# Side-chain changes in an antibody Fv against a peptidase M15B domain

The target was a peptidase M15B domain-containing protein from a Verrucomicrobiota bacterium.

Target sequence: MSQAKYDERTEQHIASLQPDFADRVRQWLAECRQQGLNPYIHFGSRSIEEQRKLRQKFLAGGPKAVDPERSYHCYGRAFDWVNITDADGGDAGLAWDDDKTYAKGTHIGAQFQIVGIGSGDNDHLQDARFGTFADLPRSEFGSFPA

Starting Fv, numbered sequentially along VH and VL: VH: QVQLQQSGAELVRPGTSVKISCKASGYDFILQQMGWVKQRPGHGLEWIGDILPLKDNTNYNEKFKGKATLTADTSSSTAYMQLSSLTSEDSAVYFCATNNPLGSYWGQGTTLTVSS VL: DIQMTQSSSSFSVSLGDRTTITCKASEDIFPSVAWFQQKPGNAPRLLISGANRLQTGVPSRFSGSGSGKDYTLSITSLQTEDVATYYCQQQFLSPLTFGGGTKLEIK

This is the structural model for those sequences.
Amino acid sequence: MSQAKYDERTEQHIASLQPDFADRVRQWLAECRQQGLNPYIHFGSRSIEEQRKLRQKFLAGGPKAVDPERSYHCYGRAFDWVNITDADGGDAGLAWDDDKTYAKGTHIGAQFQIVGIGSGDNDHLQDARFGTFADLPRSEFGSFPA
Amino acid sequence: QVQLQQSGAELVRPGTSVKISCKASGYDFILQQMGWVKQRPGHGLEWIGDILPLKDNTNYNEKFKGKATLTADTSSSTAYMQLSSLTSEDSAVYFCATNNPLGSYWGQGTTLTVSS
Amino acid sequence: DIQMTQSSSSFSVSLGDRTTITCKASEDIFPSVAWFQQKPGNAPRLLISGANRLQTGVPSRFSGSGSGKDYTLSITSLQTEDVATYYCQQQFLSPLTFGGGTKLEIK
Repeated sequence: MSQAKYDERTEQHIASLQPDFADRVRQWLAECRQQGLNPYIHFGSRSIEEQRKLRQKFLAGGPKAVDPERSYHCYGRAFDWVNITDADGGDAGLAWDDDKTYAKGTHIGAQFQIVGIGSGDNDHLQDARFGTFADLPRSEFGSFPA
Repeated sequence: QVQLQQSGAELVRPGTSVKISCKASGYDFILQQMGWVKQRPGHGLEWIGDILPLKDNTNYNEKFKGKATLTADTSSSTAYMQLSSLTSEDSAVYFCATNNPLGSYWGQGTTLTVSS
Repeated sequence: DIQMTQSSSSFSVSLGDRTTITCKASEDIFPSVAWFQQKPGNAPRLLISGANRLQTGVPSRFSGSGSGKDYTLSITSLQTEDVATYYCQQQFLSPLTFGGGTKLEIK
């Protein structure tokens, strides 16, 4: 995949976020680039139905997943990212296992009120303005830009 | 009101195992990484490891691999640390803690005494 | 592993004086440093995160600074309640190592 294609998909995912959060994610992205990172945002908002399917798989013995009401992705308040090391290298050009790079991105996020949930899920960042799912605006549940 | 409530003090014999609990309330336990810290008199603070309950992902300080086992029970919002093959070197106060750049909450500590 | 070194294990300081506690990392930690205060019988209390972000409820006489490998915690106008042991912790890469601690005492 080319750099231009990664940029297109990154913008699509940012555009799926709540507008105020999307603005801070764009600032985070610009700062990352200034510090020598090249993030690819590979996921943004998640529909209630998509999260419900993940929850159903968990209840059937699969990977853990929270109810849709507890997922910041379902409010347009979370994104997943990976650093591009070689835009022409396909999956091998993405730094999926680079803990140092994820730690840099998380540290940069703090100045834009963007926070991770721990190194156990490195690529996940979310809106720090909401400390728990109970603080998320109910009007945003399943209601975010396409 | 985030609260981390640890299990009580333990007095145990060498060669046994112990399981220390940390019950969380006031936040979404499954979505926050929980760390464990050892403190011996004169040795300061040592990070043991952490667990993210959402994915059951654990990280261990190499020094504690094989000594400590971290688990989480999402139905009870409780994290556990099991210490095995206990020796006098394991006598310490153990803390659970949530750590992130925007805030930190710590349990009250659990004193473990390993005595022959 | 990233090592954190606090060069002094203890200081004796007069009330009202300015005090600094230093912490050195073995590699660049991109100001991912926390400072903790611990009094006997208590859990550590977070004072500073991100090298310089003062936590809510912490007196403004505490401040932090540093970059790269070198970090400091400063206490201006030392008070009796500041008698404690202070730890730095790097929060950049696992294992999230602590410094050895610096005990502050009143002259």

All structures and binding outcomes were computed predictions, not laboratory measurements.

## VH I30L and VH N57Y

The first mutant altered VH Ile30, which lay against target Val66, and VH Asn57, which touched target Gly120 and hydrogen-bonded to its backbone. Carrying both changes, the Fv was predicted to attach less firmly than the starting design, which remained the running best. No reliable binding mode emerged. A tyrosine ring may have been too bulky beside Gly120, although neither change was tested alone.

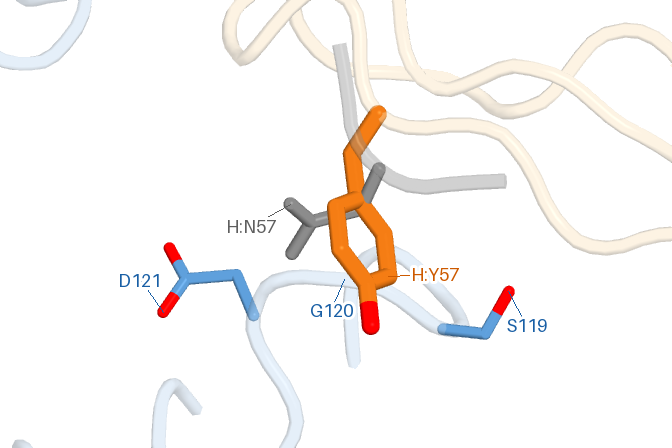
VH N57Y beside target Ser119, Gly120 and Asp121, with the old side chain gray, the new one orange and target residues blue. Dashes in these pictures mark polar contacts in a single prediction; a bond that most other predictions lack is treated as absent in the text.

## VH L52I

In CDR-H2, VH Leu52 rested on target Ile117, Gly120 and Asp121. Isoleucine here greatly worsened predicted binding and was discarded. The complex could not be modelled with confidence. Since the two residues are similarly hydrophobic, shape was the likely cause: isoleucine branches nearer the backbone and may have fitted this loop poorly.

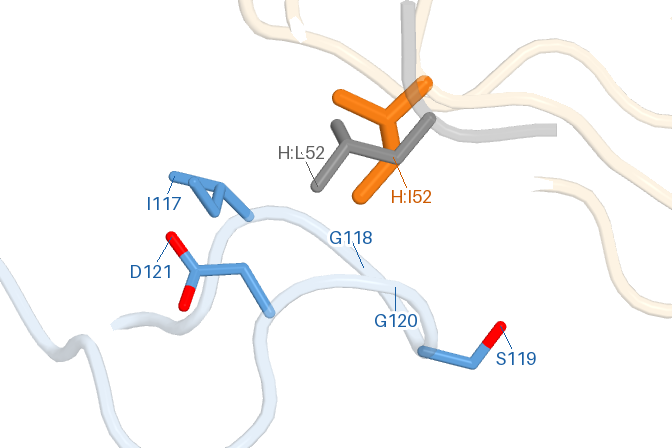
VH L52I beside the target stretch from Ile117 to Asp121.

## VH Q33R and VH L54Y

VH Gln33 shared a backbone hydrogen bond with target Ile117, touched Gly118 and bonded to the backbone of Ser119 and Gly120, while VH Leu54 leaned on target Lys64. With both replaced, the modelled hold loosened sharply, and the pair was dropped. The Fv had no dependable placement. Either larger side chain could have crowded the target's loops.

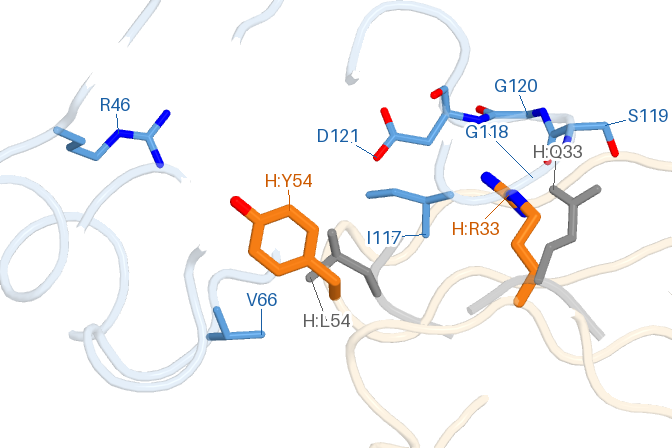
VH Q33R and L54Y, with target residues including Val66, Ile117 and Gly118.

## VH N99Y

VH Asn99, in CDR-H3, made no consistent contact with the target. Predicted affinity was higher with tyrosine, and this mutant became the running best. Tyrosine made no lasting contact either. VH Asp28 exchanged its salt bridge to target Arg70 for hydrogen bonds to Thr132 and the Phe133 backbone, and VH Gln33 lost its bonds to Ser119 and Gly120. The benefit was presumably indirect, perhaps through the seating of the binder's loops.

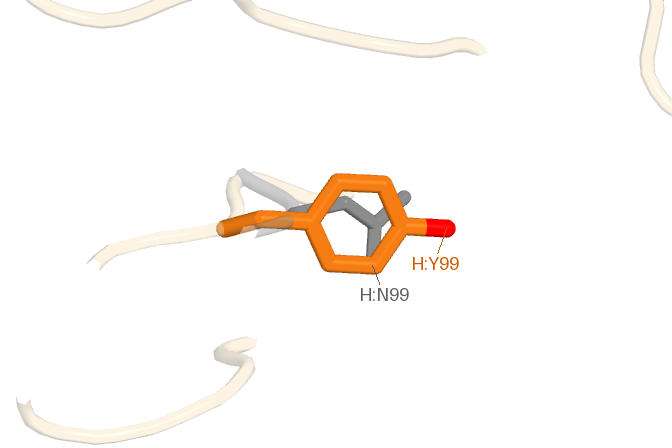
VH N99Y, with no target residue near enough to be drawn.

## VL F30Y

VL Phe30 lay against target Lys104 and His107 and formed a backbone hydrogen bond with the latter. Predicted binding with tyrosine worsened, so phenylalanine stayed. The new ring kept only the Lys104 contact, although VH Gln33 regained its bond to the target Ser119 backbone. The added hydroxyl may have displaced the ring from His107.

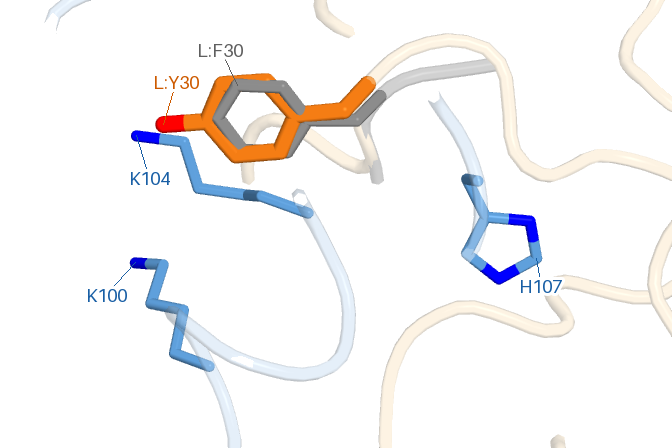
VL F30Y beside target Lys100, Lys104 and His107.

## VH Q32R

VH Gln32 only grazed target Ile117. Arginine was predicted to be strongly affinity-enhancing and joined the running best. It too merely brushed Ile117, but VH Asn57 gained a hydrogen bond to target Ser119, and VL Arg53 reached target Ala110. The arginine's own contacts did not explain so large a gain.

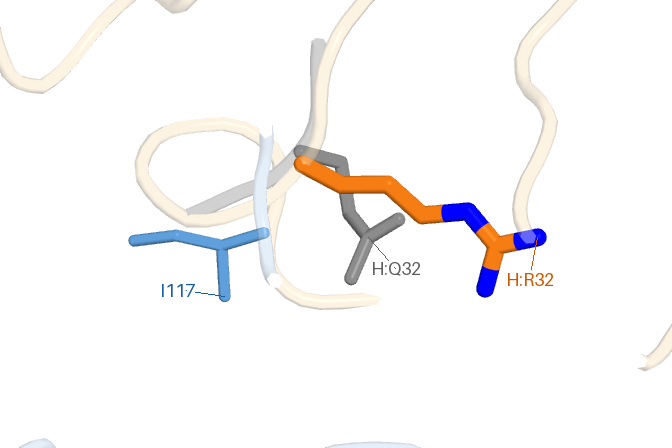
VH Q32R beside target Ile117.

## VH L31I and VL R53K

VH Leu31 bridged target Val66 and Ile117, and VL Arg53 rested on target Ala110. Carrying both changes, the Fv was expected to attach far less firmly, and neither was kept. The isoleucine met target Tyr72 instead, while the lysine only skimmed Ala110 and Gln111. VH Leu52 also lost target Ile117, and VH Leu102 lost Val115. Weaker hydrophobic packing was a plausible cause, but could not be assigned to either change.

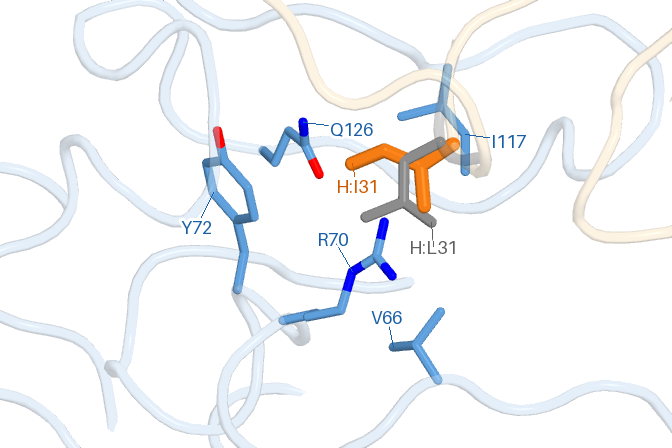
VH L31I, with target residues including Val66, Tyr72 and Ile117.

## VH M34L and VL S32A

VH Met34 had no regular target partner, whereas VL Ser32 hydrogen-bonded to target His107. Together these changes improved predicted binding, and both entered the running best. The leucine likewise stayed clear of the target. The alanine settled against His107, which also gained a contact from VH Pro101 and a hydrogen bond from the VL Gln91 backbone. Closer enclosure of the histidine may have helped, though the two contributions were not separated.

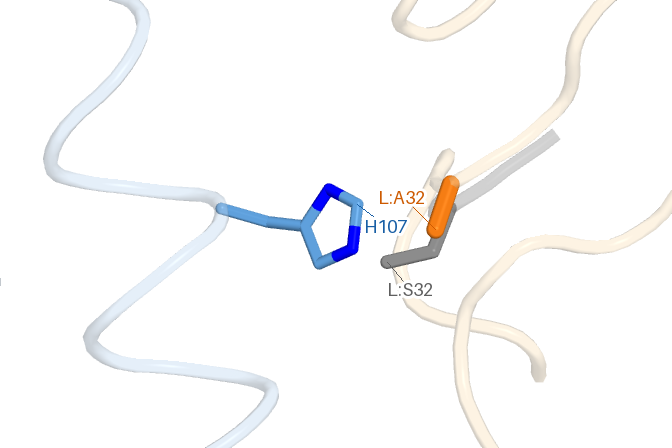
VL S32A beside target His107.

## VH L102A

VH Leu102 covered target Ala110 and Val115. With alanine, the predicted hold loosened greatly, so leucine was retained. The short side chain made no stable contact, and neighbouring VH Pro101 lost target Thr106 and His107. A new salt bridge from VL Glu27 to target Lys100 did not compensate. This nonpolar patch apparently needed more reach than a methyl group offered.

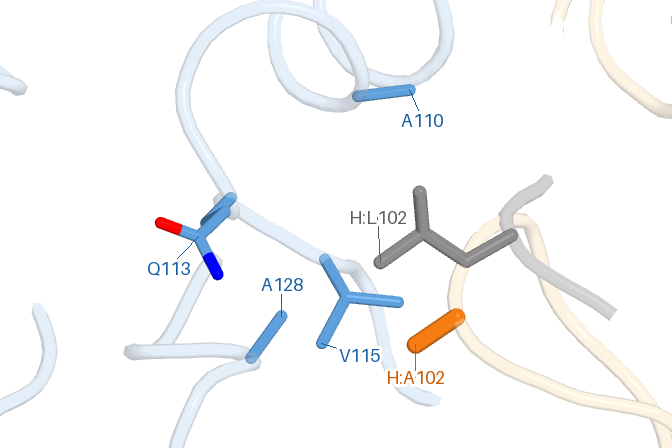
VH L102A beside target Ala110, Gln113, Val115 and Ala128.

## VH R32V and VL Q91T

VH Arg32 lightly touched target Ile117, and the VL Gln91 backbone bonded to target His107. The double mutant had far lower predicted affinity than the running best and was set aside. Valine still grazed Ile117, but threonine lost the His107 bond, and contacts with target Thr132, Ile117 and Thr106 lapsed elsewhere. Giving up the previously favourable arginine probably contributed, although the threonine may have mattered too.

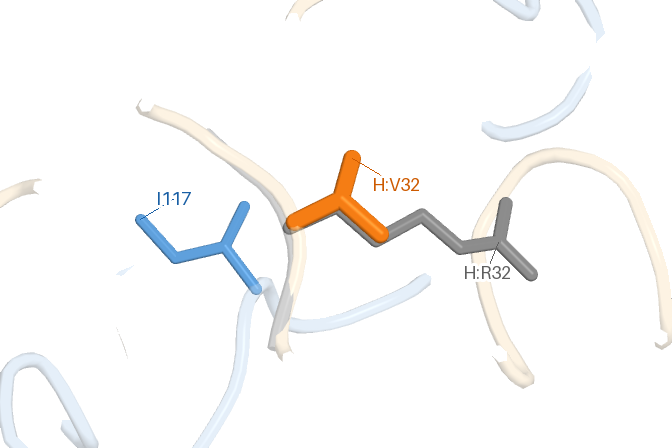
VH R32V beside target Ile117.

## VH P101H

VH Pro101 sat against target Thr106 and His107. Modelled binding with histidine worsened, and proline stayed. The new residue touched only Thr106, while VL Ala32 and VL Gln91 both lost target His107. The larger ring seemed to disturb the arrangement that the two chains formed around that residue.

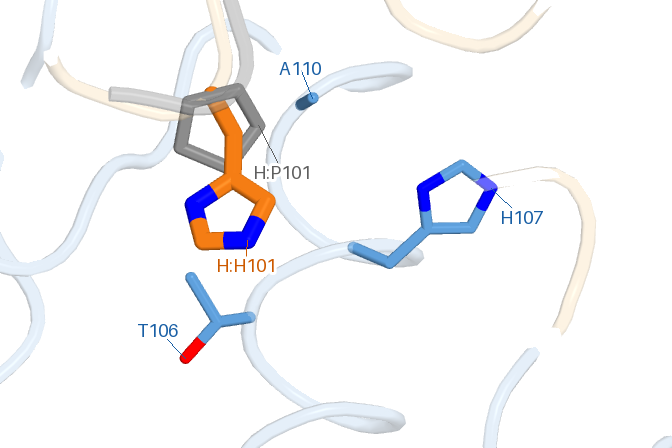
VH P101H beside target Thr106, His107 and Ala110.

## VH D28N

VH Asp28 touched target Thr132 and Phe133, hydrogen-bonding to the former and to the backbone of the latter. Asparagine was predicted to be roughly affinity-preserving and was not adopted. It kept both packing contacts and the Phe133 bond, but took target Tyr72 as its other bonding partner. VH Ile30 and VH Leu31 moved from target Val66 toward Phe133. A negative charge therefore appeared dispensable here.

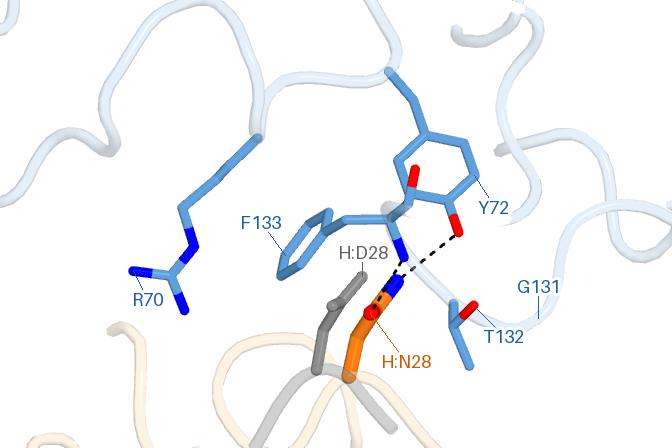
VH D28N, with target residues including Tyr72, Thr132 and Phe133.

## VH L31V and VH R32Y

VH Leu31 spanned target Val66 and Ile117, with VH Arg32 at the edge of Ile117. Carrying this pair, the Fv was predicted to attach much less firmly, and the running best stood. Valine reached only Val66. Tyrosine lay against Ile117 and bonded to target Gln126 and the Gly131 backbone, but the Fv shifted and VH Asp28 lost its bonds to target Thr132 and Phe133. The new contacts may have come at the expense of the overall fit.

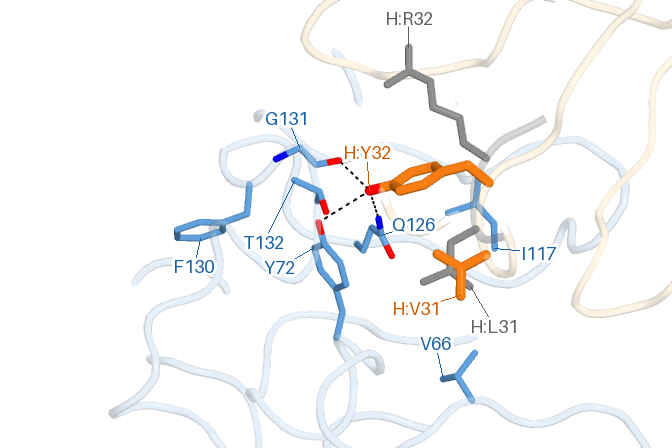
VH L31V and R32Y, with target residues including Val66, Ile117, Gln126 and Gly131.

## VH P101N

VH Pro101, in contact with target Thr106 and His107, was next changed to asparagine. Predicted binding was essentially unaffected, and proline was kept. Asparagine preserved both contacts, added target Val115 and bonded to the backbone of Thr106, Ile114 and Gly116. Unlike histidine, it seemed compact enough to fit, but the cost of burying a polar group may have offset its new bonds.

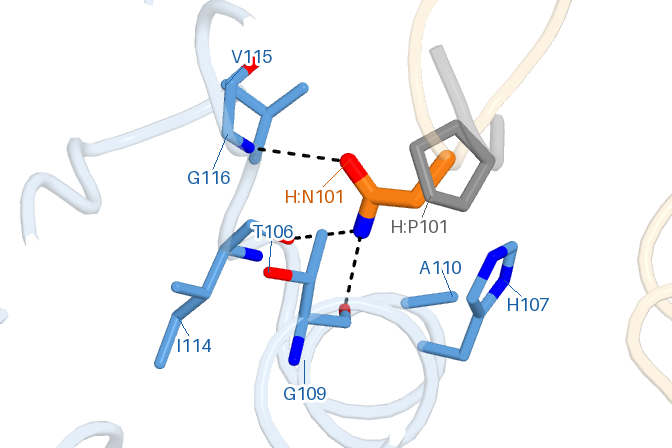
VH P101N, with target residues including Thr106, His107, Ile114, Val115 and Gly116.

## VH L54N and VH Y99Q

VH Leu54 rested on target Lys64, while VH Tyr99 had no persistent target contact. With both changes, the computed hold loosened markedly, and they were rejected. No trustworthy complex was obtained. Losing either the nonpolar contact along the lysine or the tyrosine's indirect benefit could have been responsible.

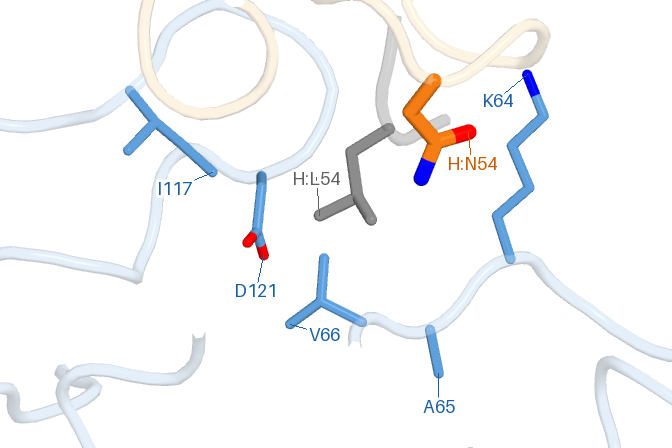
VH L54N laid onto the earlier design's pose, with target residues including Lys64 and Val66.

## VH I30L and VL A32S

VH Ile30 touched target Val66, and VL Ala32 touched target His107. The mutant's predicted affinity was similar to that of the running best, which was retained. Leucine kept the Val66 contact. Serine only brushed His107, and VH Pro101 and VL Gln91 lost that residue. Unless the changes offset each other, both were tolerated, which cautioned against crediting the earlier gain to VL S32A alone.

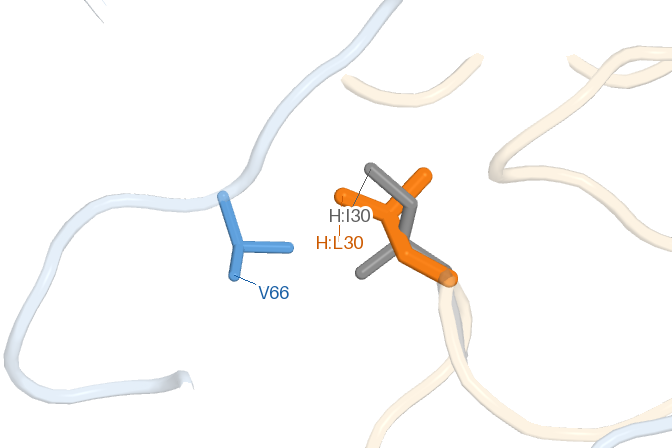
VH I30L beside target Val66.

## The final design and the target's preferences

The best design combined VH Q32R, M34L and N99Y with VL S32A. It was predicted to bind far better than the starting Fv, through a confidently modelled interface.

Final sequence: VH: QVQLQQSGAELVRPGTSVKISCKASGYDFILRQLGWVKQRPGHGLEWIGDILPLKDNTNYNEKFKGKATLTADTSSSTAYMQLSSLTSEDSAVYFCATYNPLGSYWGQGTTLTVSS VL: DIQMTQSSSSFSVSLGDRTTITCKASEDIFPAVAWFQQKPGNAPRLLISGANRLQTGVPSRFSGSGSGKDYTLSITSLQTEDVATYYCQQQFLSPLTFGGGTKLEIK

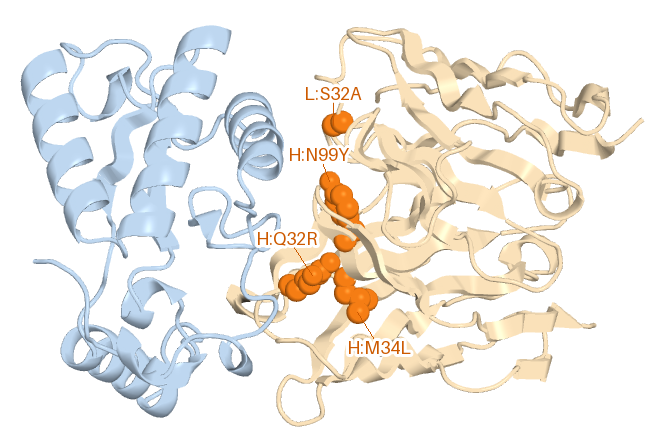
The final complex, with the target pale blue, the binder pale orange and side chains differing from the start as orange spheres.

On the target's loops, the predictions favoured leucine at VH 52 against Ile117 and Gly120, and at VH 102 over Val115 and nearby helical Ala110. VH Leu31 and Leu54 supplied further nonpolar contacts, VH Gln33, Asn57 and Asn59 hydrogen-bonded to Ile117 or Ser119, and VH Asp56 paired with Lys64. Aspartate or asparagine served at VH 28, beside target Phe133.

Along the helix bearing target His107, the predictions favoured phenylalanine at VL 30, a small residue at VL 32 and compact proline or asparagine at VH 101, with VL Phe92 and Leu93 covering the helix's first turns. They also favoured VH Arg32 and Tyr99, despite little or no direct contact.

The changes to avoid, by these predictions, were isoleucine at VH 52, alanine at VH 102, histidine at VH 101 and tyrosine at VL 30. Branching near the backbone at VH 31 and greater bulk at VH 33, 54 or 57 were also suspect, though these were only tested in pairs.